# Nanobody recognition of a HicA family toxin

The target was an addiction module toxin of the HicA family, from Burkholderiaceae.

Target sequence: MSKHFSSDKDMHAAIASLVRDGWTHQTKGRGKHPKVIAPNGRAMSYPLTPSDWRAVRNLRRDAARLAALPRGKSRQG

Starting nanobody, numbered sequentially along the chain: QLQLVESGGGLVQPGGSLRLSCEASGFESRILGMGWYRQAPGKQRELVAFILRSGNTTYADSVKGRFTISRDNAKNTVYLQMNSLRPEDTAIYYCATYAQPIYPGAPVRRYWGKGTPVTVSS

Predicted complex (target, then binder):
């Protein structure tokens, strides 16, 4: 029994690993994509049902890129 | 208190290779990600590569296919394998980490090393 982050098993695993590392998962209604929020406060959306495998690879890269930015709370928006 | 110690920089000819290391020590902190930035004289510091605790990586476009970042989680050490080096890679390379001290309410902070110079010249 596990939380459902995505119907794609690779996307689910990618999001689950971020959440385990202190990222916050956020679901939004009204057809919007869900988000993950890095511990530095920066957020990104991801497709709940990705159309191809590149979406997962892109998510993993983009998550690392987002985390590498300066903290988003006070200096960078 | 978080300490970052870089090593492995130096002088190398074009086409050569170097391996940078950065060890994070002195911690009561949760290290969330580690990476490398570089700054050439007169330029802004730019991201080179970054790796999350989860293993996710990113690279600057200019180094993709030539540089590989990796991590030894047991030692809080990150490595940058730099292959096919070019004169444009000349810079001071800085290790950086995002870390959260383990005490309650501690914010995530970015910490920098002192830098290790890399010169690619014939």
């Amino acid at each position: 029994m596990s939380k459902h982050f995505s119907s794609d098993k690779d996307m689910h695993a990618a999001i689950a690993s971020l959440v385990r590392d202190g990222w916050t998962h956020q679901t939004k209604g009204r057809g919007k994509h869900p988000k993950v929020i890095a511990p530095n406060g920066r957020a990104m959306s991801y497709p709940l049902t990705p159309s191809d495998w590149r979406a997962v690879r892109n998510l993993r890269r983009d998550a690392a890129r987002l985390a590498a930015l300066p903290r988003g709370k006070s200096r960078q928006g | 208190q978080l300490q970052l110690v870089e090593s492995g920089g130096g002088l190398v000819q074009p086409g050569g290779s170097l391996r940078l290391s950065c060890e994070a020590s002195g911690f009561e902190s949760r290290i969330l990600g580690m990476g490398w930035y570089r700054q050439a004289p007169g330029k802004q510091r730019e991201l080179v590569a970054f790796i999350l605790r989860s293993g996710n990586t990113t690279y600057a476009d200019s180094v993709k296919g030539r540089f590989t970042i990796s991590r030894d989680n047991a030692k809080n050490t990150v490595y940058l394998q730099m292959n096919s080096l070019r004169p444009e890679d000349t810079a001071i390379y800085y290790c950086a980490t995002y870390a959260q001290p383990i005490y309650p309410g501690a914010p995530v902070r970015r910490y920098w090393g002192k830098g290790t110079p890399v010169t690619v010249s014939s």

All structures and binding outcomes described here were computed, and none came from an assay.

## Side chains in CDR2 and CDR3

The N56D mutant of the binder was predicted to lose affinity. In the starting design, N56 of CDR2 rested against target R60. An aspartate might have paired with that arginine, but the mutant could not be placed reliably on the target, so its contacts offered no explanation. The starting design remained the parent, the best design so far and the basis of the next mutant.

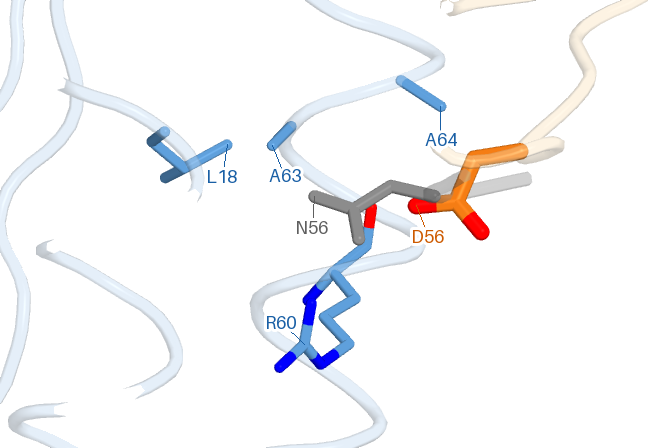
N56D beside target L18, R60, A63 and A64, with the old side chain in gray, the new one in orange and target residues in blue. Only one of the repeated predictions is pictured each time, with dashes for its possible hydrogen bonds; the text follows the consensus of the predictions, so the two can differ.

When R110E was introduced into the parent, modelled binding declined. R110, in CDR3, had hydrogen-bonded to the backbone of target A68 and leaned on target P70. Glutamate cannot donate a hydrogen bond to a backbone carbonyl, which may be why the mutant had no well-defined binding mode. Arginine was retained.

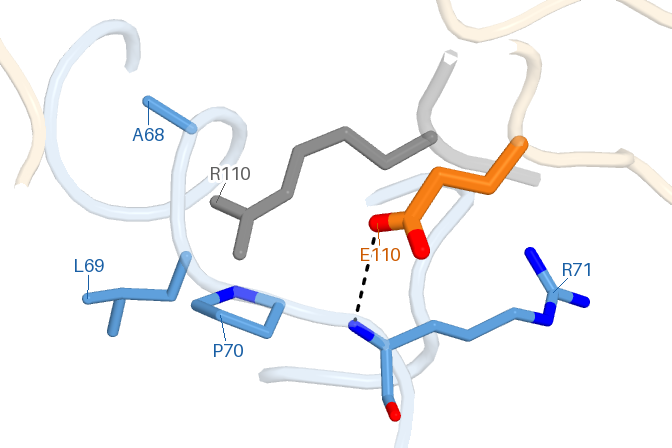
R110E with target A68, L69, P70 and R71.

## The CDR1 edge

For this binder, L32G helped predicted binding, and the mutant became the parent. L32 had lain against target P39, whereas glycine made no lasting contact. Binder Y98 now reached P39, and binder V108 met target G22.

Hydrogen bonds from binder S54, Y98 and V108 to target D21, L69 and R71, respectively, were lost, and binder R30 came near the like-charged target R20. Removing the leucine may have let the loops settle into a fit that outweighed these costs.

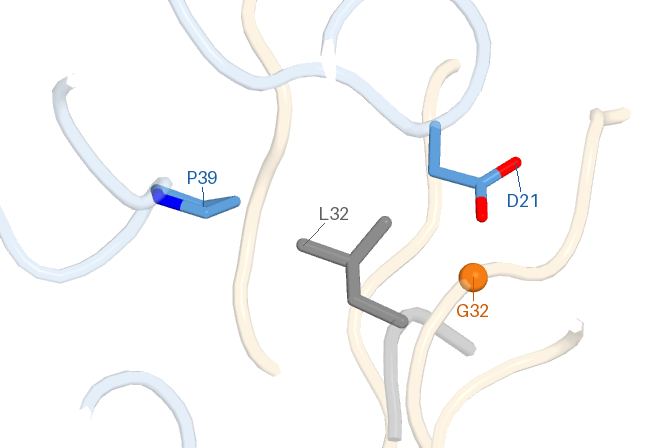
L32G with target D21 and P39.

## CDR2 along the target helix

Our model suggested that T57I hindered recognition of the target, and threonine was kept. Both side chains only grazed target A64, so the contacts did not account for the difference.

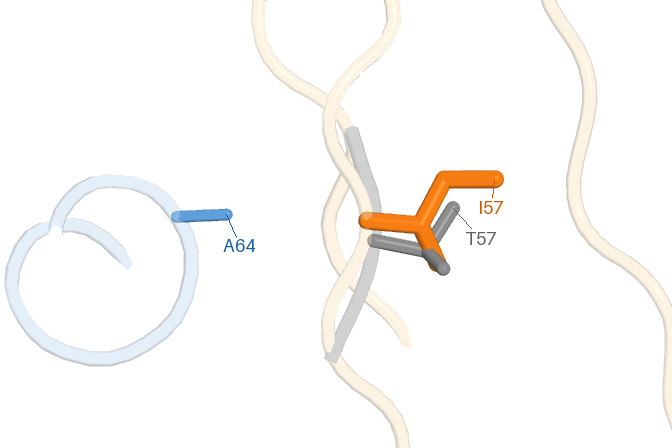
T57I beside target A64.

N56D, made this time in the parent carrying G32, yielded a binder expected to grip the target more firmly. Aspartate kept the asparagine's packing against target R60 and added a salt bridge to it, although binder Y98 lost contact with target A67.

The charge pair was the likely source of the gain, and D56 was carried forward. The same substitution had been unfavorable alongside L32, so its value depended on a residue in another loop, perhaps through the way the whole binder was seated.

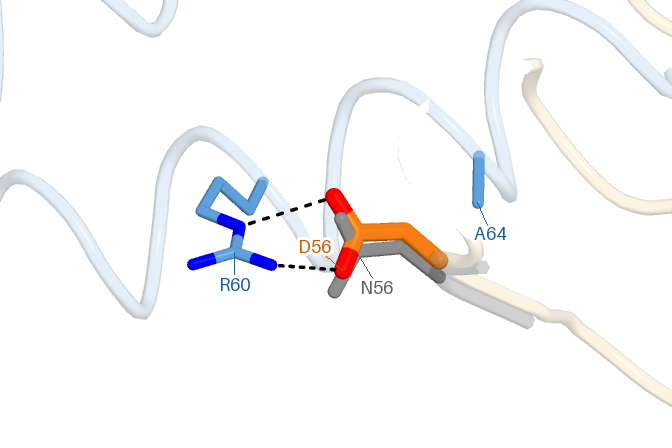
N56D with target R60 and A64.

## The CDR3 tyrosines

The Y98K mutant suffered a large loss of predicted affinity and was set aside. In the parent, the ring of Y98 lay against P39 and N40 in a target loop. With lysine, no dependable complex emerged. A flexible, charged chain was probably a poor replacement for a flat ring against proline.

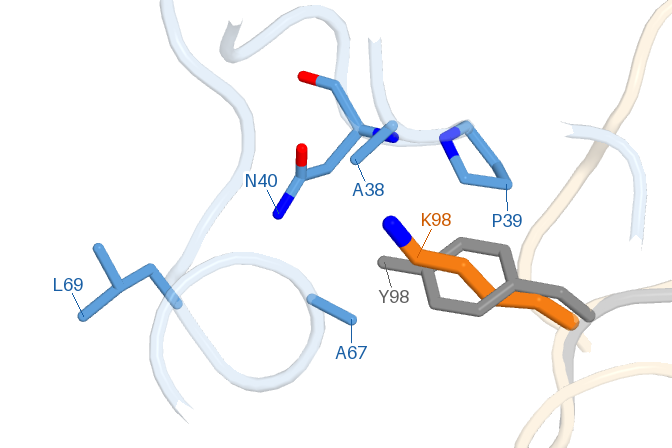
Y98K laid onto the parent's pose, with target A38, P39, N40, A67 and L69.

With Y103G in the parent, computed binding held steady. Neither tyrosine nor glycine touched the target consistently, which fitted the lack of effect from removing an entire ring. The parent kept Y103.

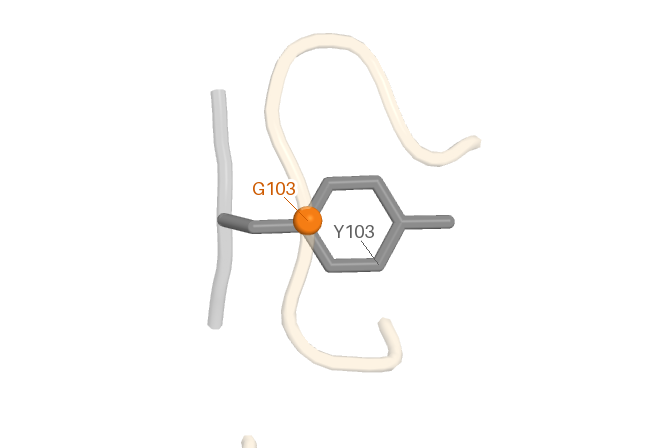
Y103G, with the parent laid onto the mutant's pose and no target residue close enough to be drawn.

## Charge and packing in CDR2

D56K severely hindered predicted binding and was not kept. It removed the aspartate that had formed a salt bridge with target R60, and the mutant's position on the target became uncertain. Repulsion between lysine and that arginine was a plausible cause.

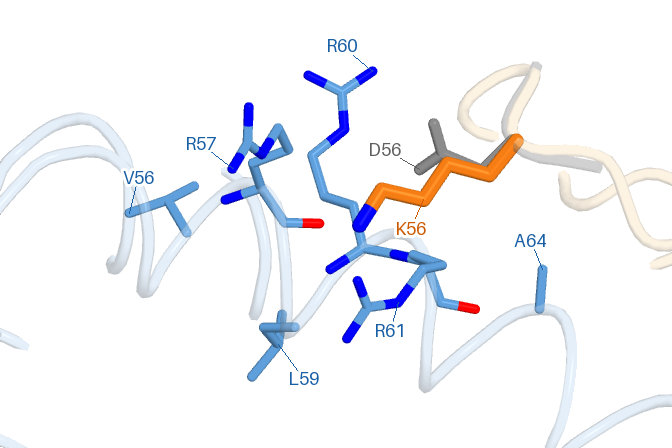
D56K laid onto the parent's pose, with target V56, R57, L59, R60, R61 and A64.

The model indicated that F50I greatly impaired recognition. Binder F50 had covered target A67 and A68, and no convincing arrangement was found for the mutant. Alanines leave a shallow, nonpolar surface on a helix, which a broad ring can probably span better than the shorter isoleucine. Phenylalanine stayed.

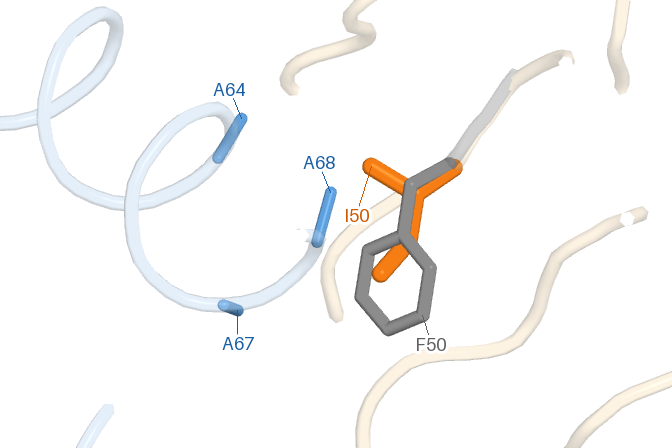
F50I laid onto the parent's pose, with target A64, A67 and A68.

L52I gave a binder predicted to hold the target far less firmly than the parent did. L52 had fitted against target A63 and A64, while the mutant could not be positioned with confidence. The two side chains are equal in size and similarly nonpolar, so shape was the likely issue: isoleucine branches closer to the backbone. Leucine was retained.

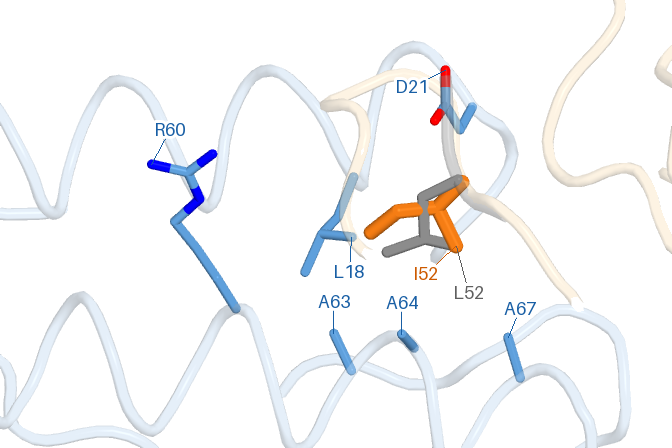
L52I laid onto the parent's pose, with target L18, D21, R60, A63, A64 and A67.

## Around target D21

The G32N mutant lost much of its computed affinity. Glycine had made no persistent contact, whereas asparagine pressed against target D21 and hydrogen-bonded to its backbone. These added contacts did not explain the loss. Together with the leucine result, it suggested that CDR1 benefited from the space or backbone freedom of glycine, which was kept.

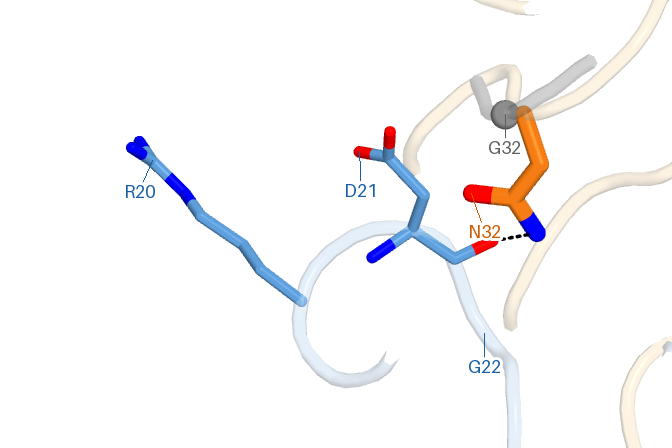
G32N with target R20, D21 and G22.

When R53Y was introduced, predicted binding stayed about the same. In the parent, R53 lay against target D21, without the salt bridge seen in the starting design. Tyrosine leaned on target R20 instead and had a backbone hydrogen bond with D21, while binder I31 gained one with R20. The exchange apparently brought no net benefit, and the parent was unchanged.

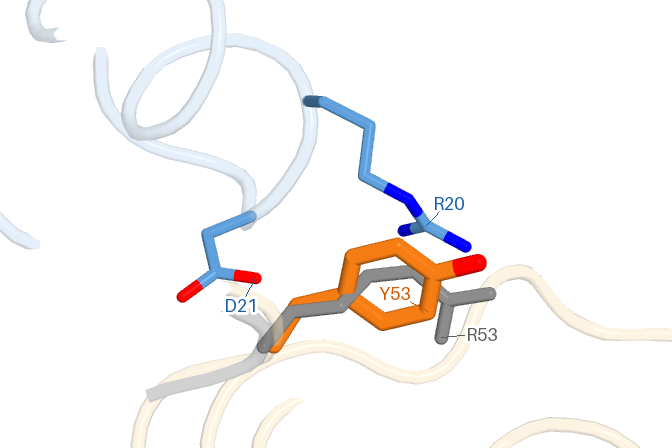
R53Y with target R20 and D21.

## Opposite target R60 and P39

For this binder, D56L hindered modelled binding and was dropped. Leucine still touched target R60 but could not form the aspartate's salt bridge, which suggested that the charge contributed something beyond packing.

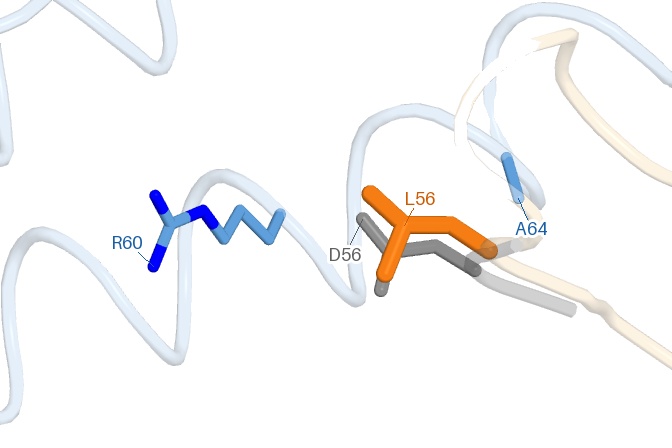
D56L with target R60 and A64.

Our model suggested that Y98H left recognition essentially unaffected. Histidine kept the contact with target P39 and traded target N40 for A67. Set beside the lysine result, this implied that a flat ring against the proline mattered more than the tyrosine hydroxyl. Y98 remained in the parent.

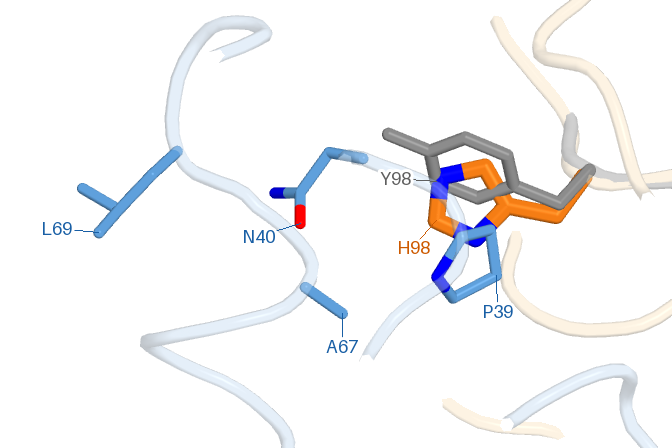
Y98H with target P39, N40, A67 and L69.

D56R yielded a binder expected to grip far less firmly than the parent. Arginine still lay against target R60, but two neighboring positive charges replaced the salt bridge. With G32 in place, the order at position 56 was consistent with simple electrostatics: the retained aspartate ranked above neutral asparagine and leucine, while lysine and arginine fell far behind it.

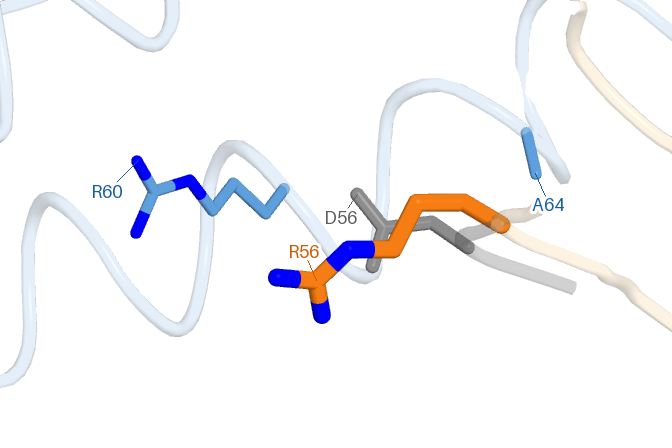
D56R with target R60 and A64.

## CDR1 and CDR2 beside target D21

The R53S mutant gained predicted affinity and became the parent. Where arginine had only rested against target D21, serine engaged it through both a backbone and a side-chain hydrogen bond. A short hydroxyl side chain may have suited this close approach, with less flexibility to give up than arginine.

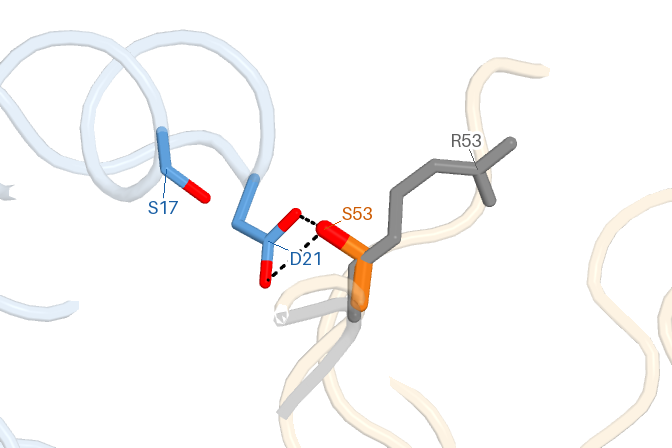
R53S with target S17 and D21.

When S53N was introduced into this parent, computed binding declined. Asparagine preserved both kinds of hydrogen bond to target D21 and also packed against it, so no lost contact explained the result. The larger amide may have made those bonds with poorer geometry. Serine was kept.

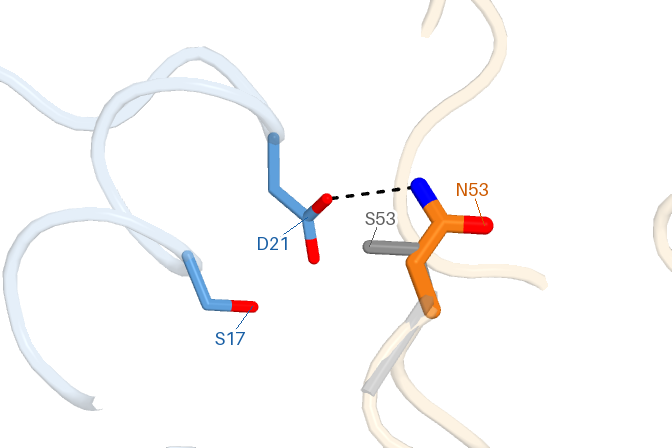
S53N with target S17 and D21.

G32S hindered predicted binding and was not adopted. Glycine had only brushed target D21, whereas serine sat against it and hydrogen-bonded to its backbone. Binder Y98 also gained a hydrogen bond to the backbone of target A67. As with asparagine at position 32, extra contacts accompanied a poorer outcome, suggesting that even a small side chain disturbed the fit of CDR1.

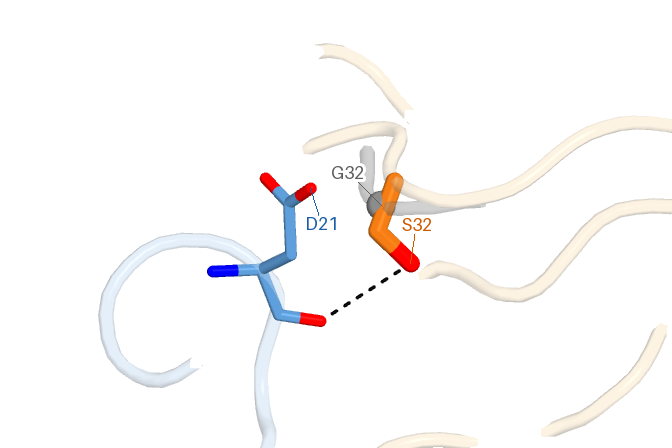
G32S beside target D21.

## The interface as a whole

The best design carried L32G, R53S and N56D. Its predicted binding was far better than that of the starting design, and its interface was modelled with moderate confidence.

Final sequence: QLQLVESGGGLVQPGGSLRLSCEASGFESRIGGMGWYRQAPGKQRELVAFILSSGDTTYADSVKGRFTISRDNAKNTVYLQMNSLRPEDTAIYYCATYAQPIYPGAPVRRYWGKGTPVTVSS

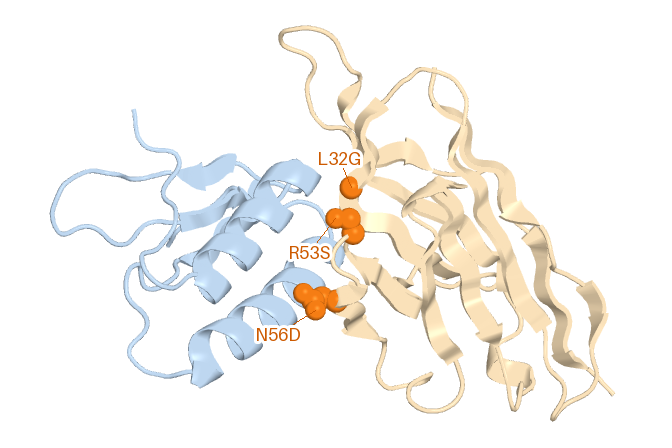
The final complex, with the target in pale blue, the binder in pale orange and the side chains that differ from the start as orange spheres.

The predictions favored a binder that covered the target's alanine-rich helix with well-fitted nonpolar side chains: F50 over target A67 and A68, and L52 over target A63 and A64. Binder Y37 and L47 also met target A68, binder T58 lay on target A64 and R65, and binder V108 touched target G22 and P39, although these positions were never varied.

Around that core, the predictions favored glycine at binder position 32 and, with it present, aspartate at 56 to pair with target R60. They preferred a small hydrogen-bonding serine at 53, facing target D21, and a ring at 98, either tyrosine or histidine, against target P39. They disfavored isoleucine at binder positions 50, 52 and 57, a positive charge at 56, lysine at 98, glutamate at 110 in the starting design, and every side chain tried at 32, even those that added hydrogen bonds.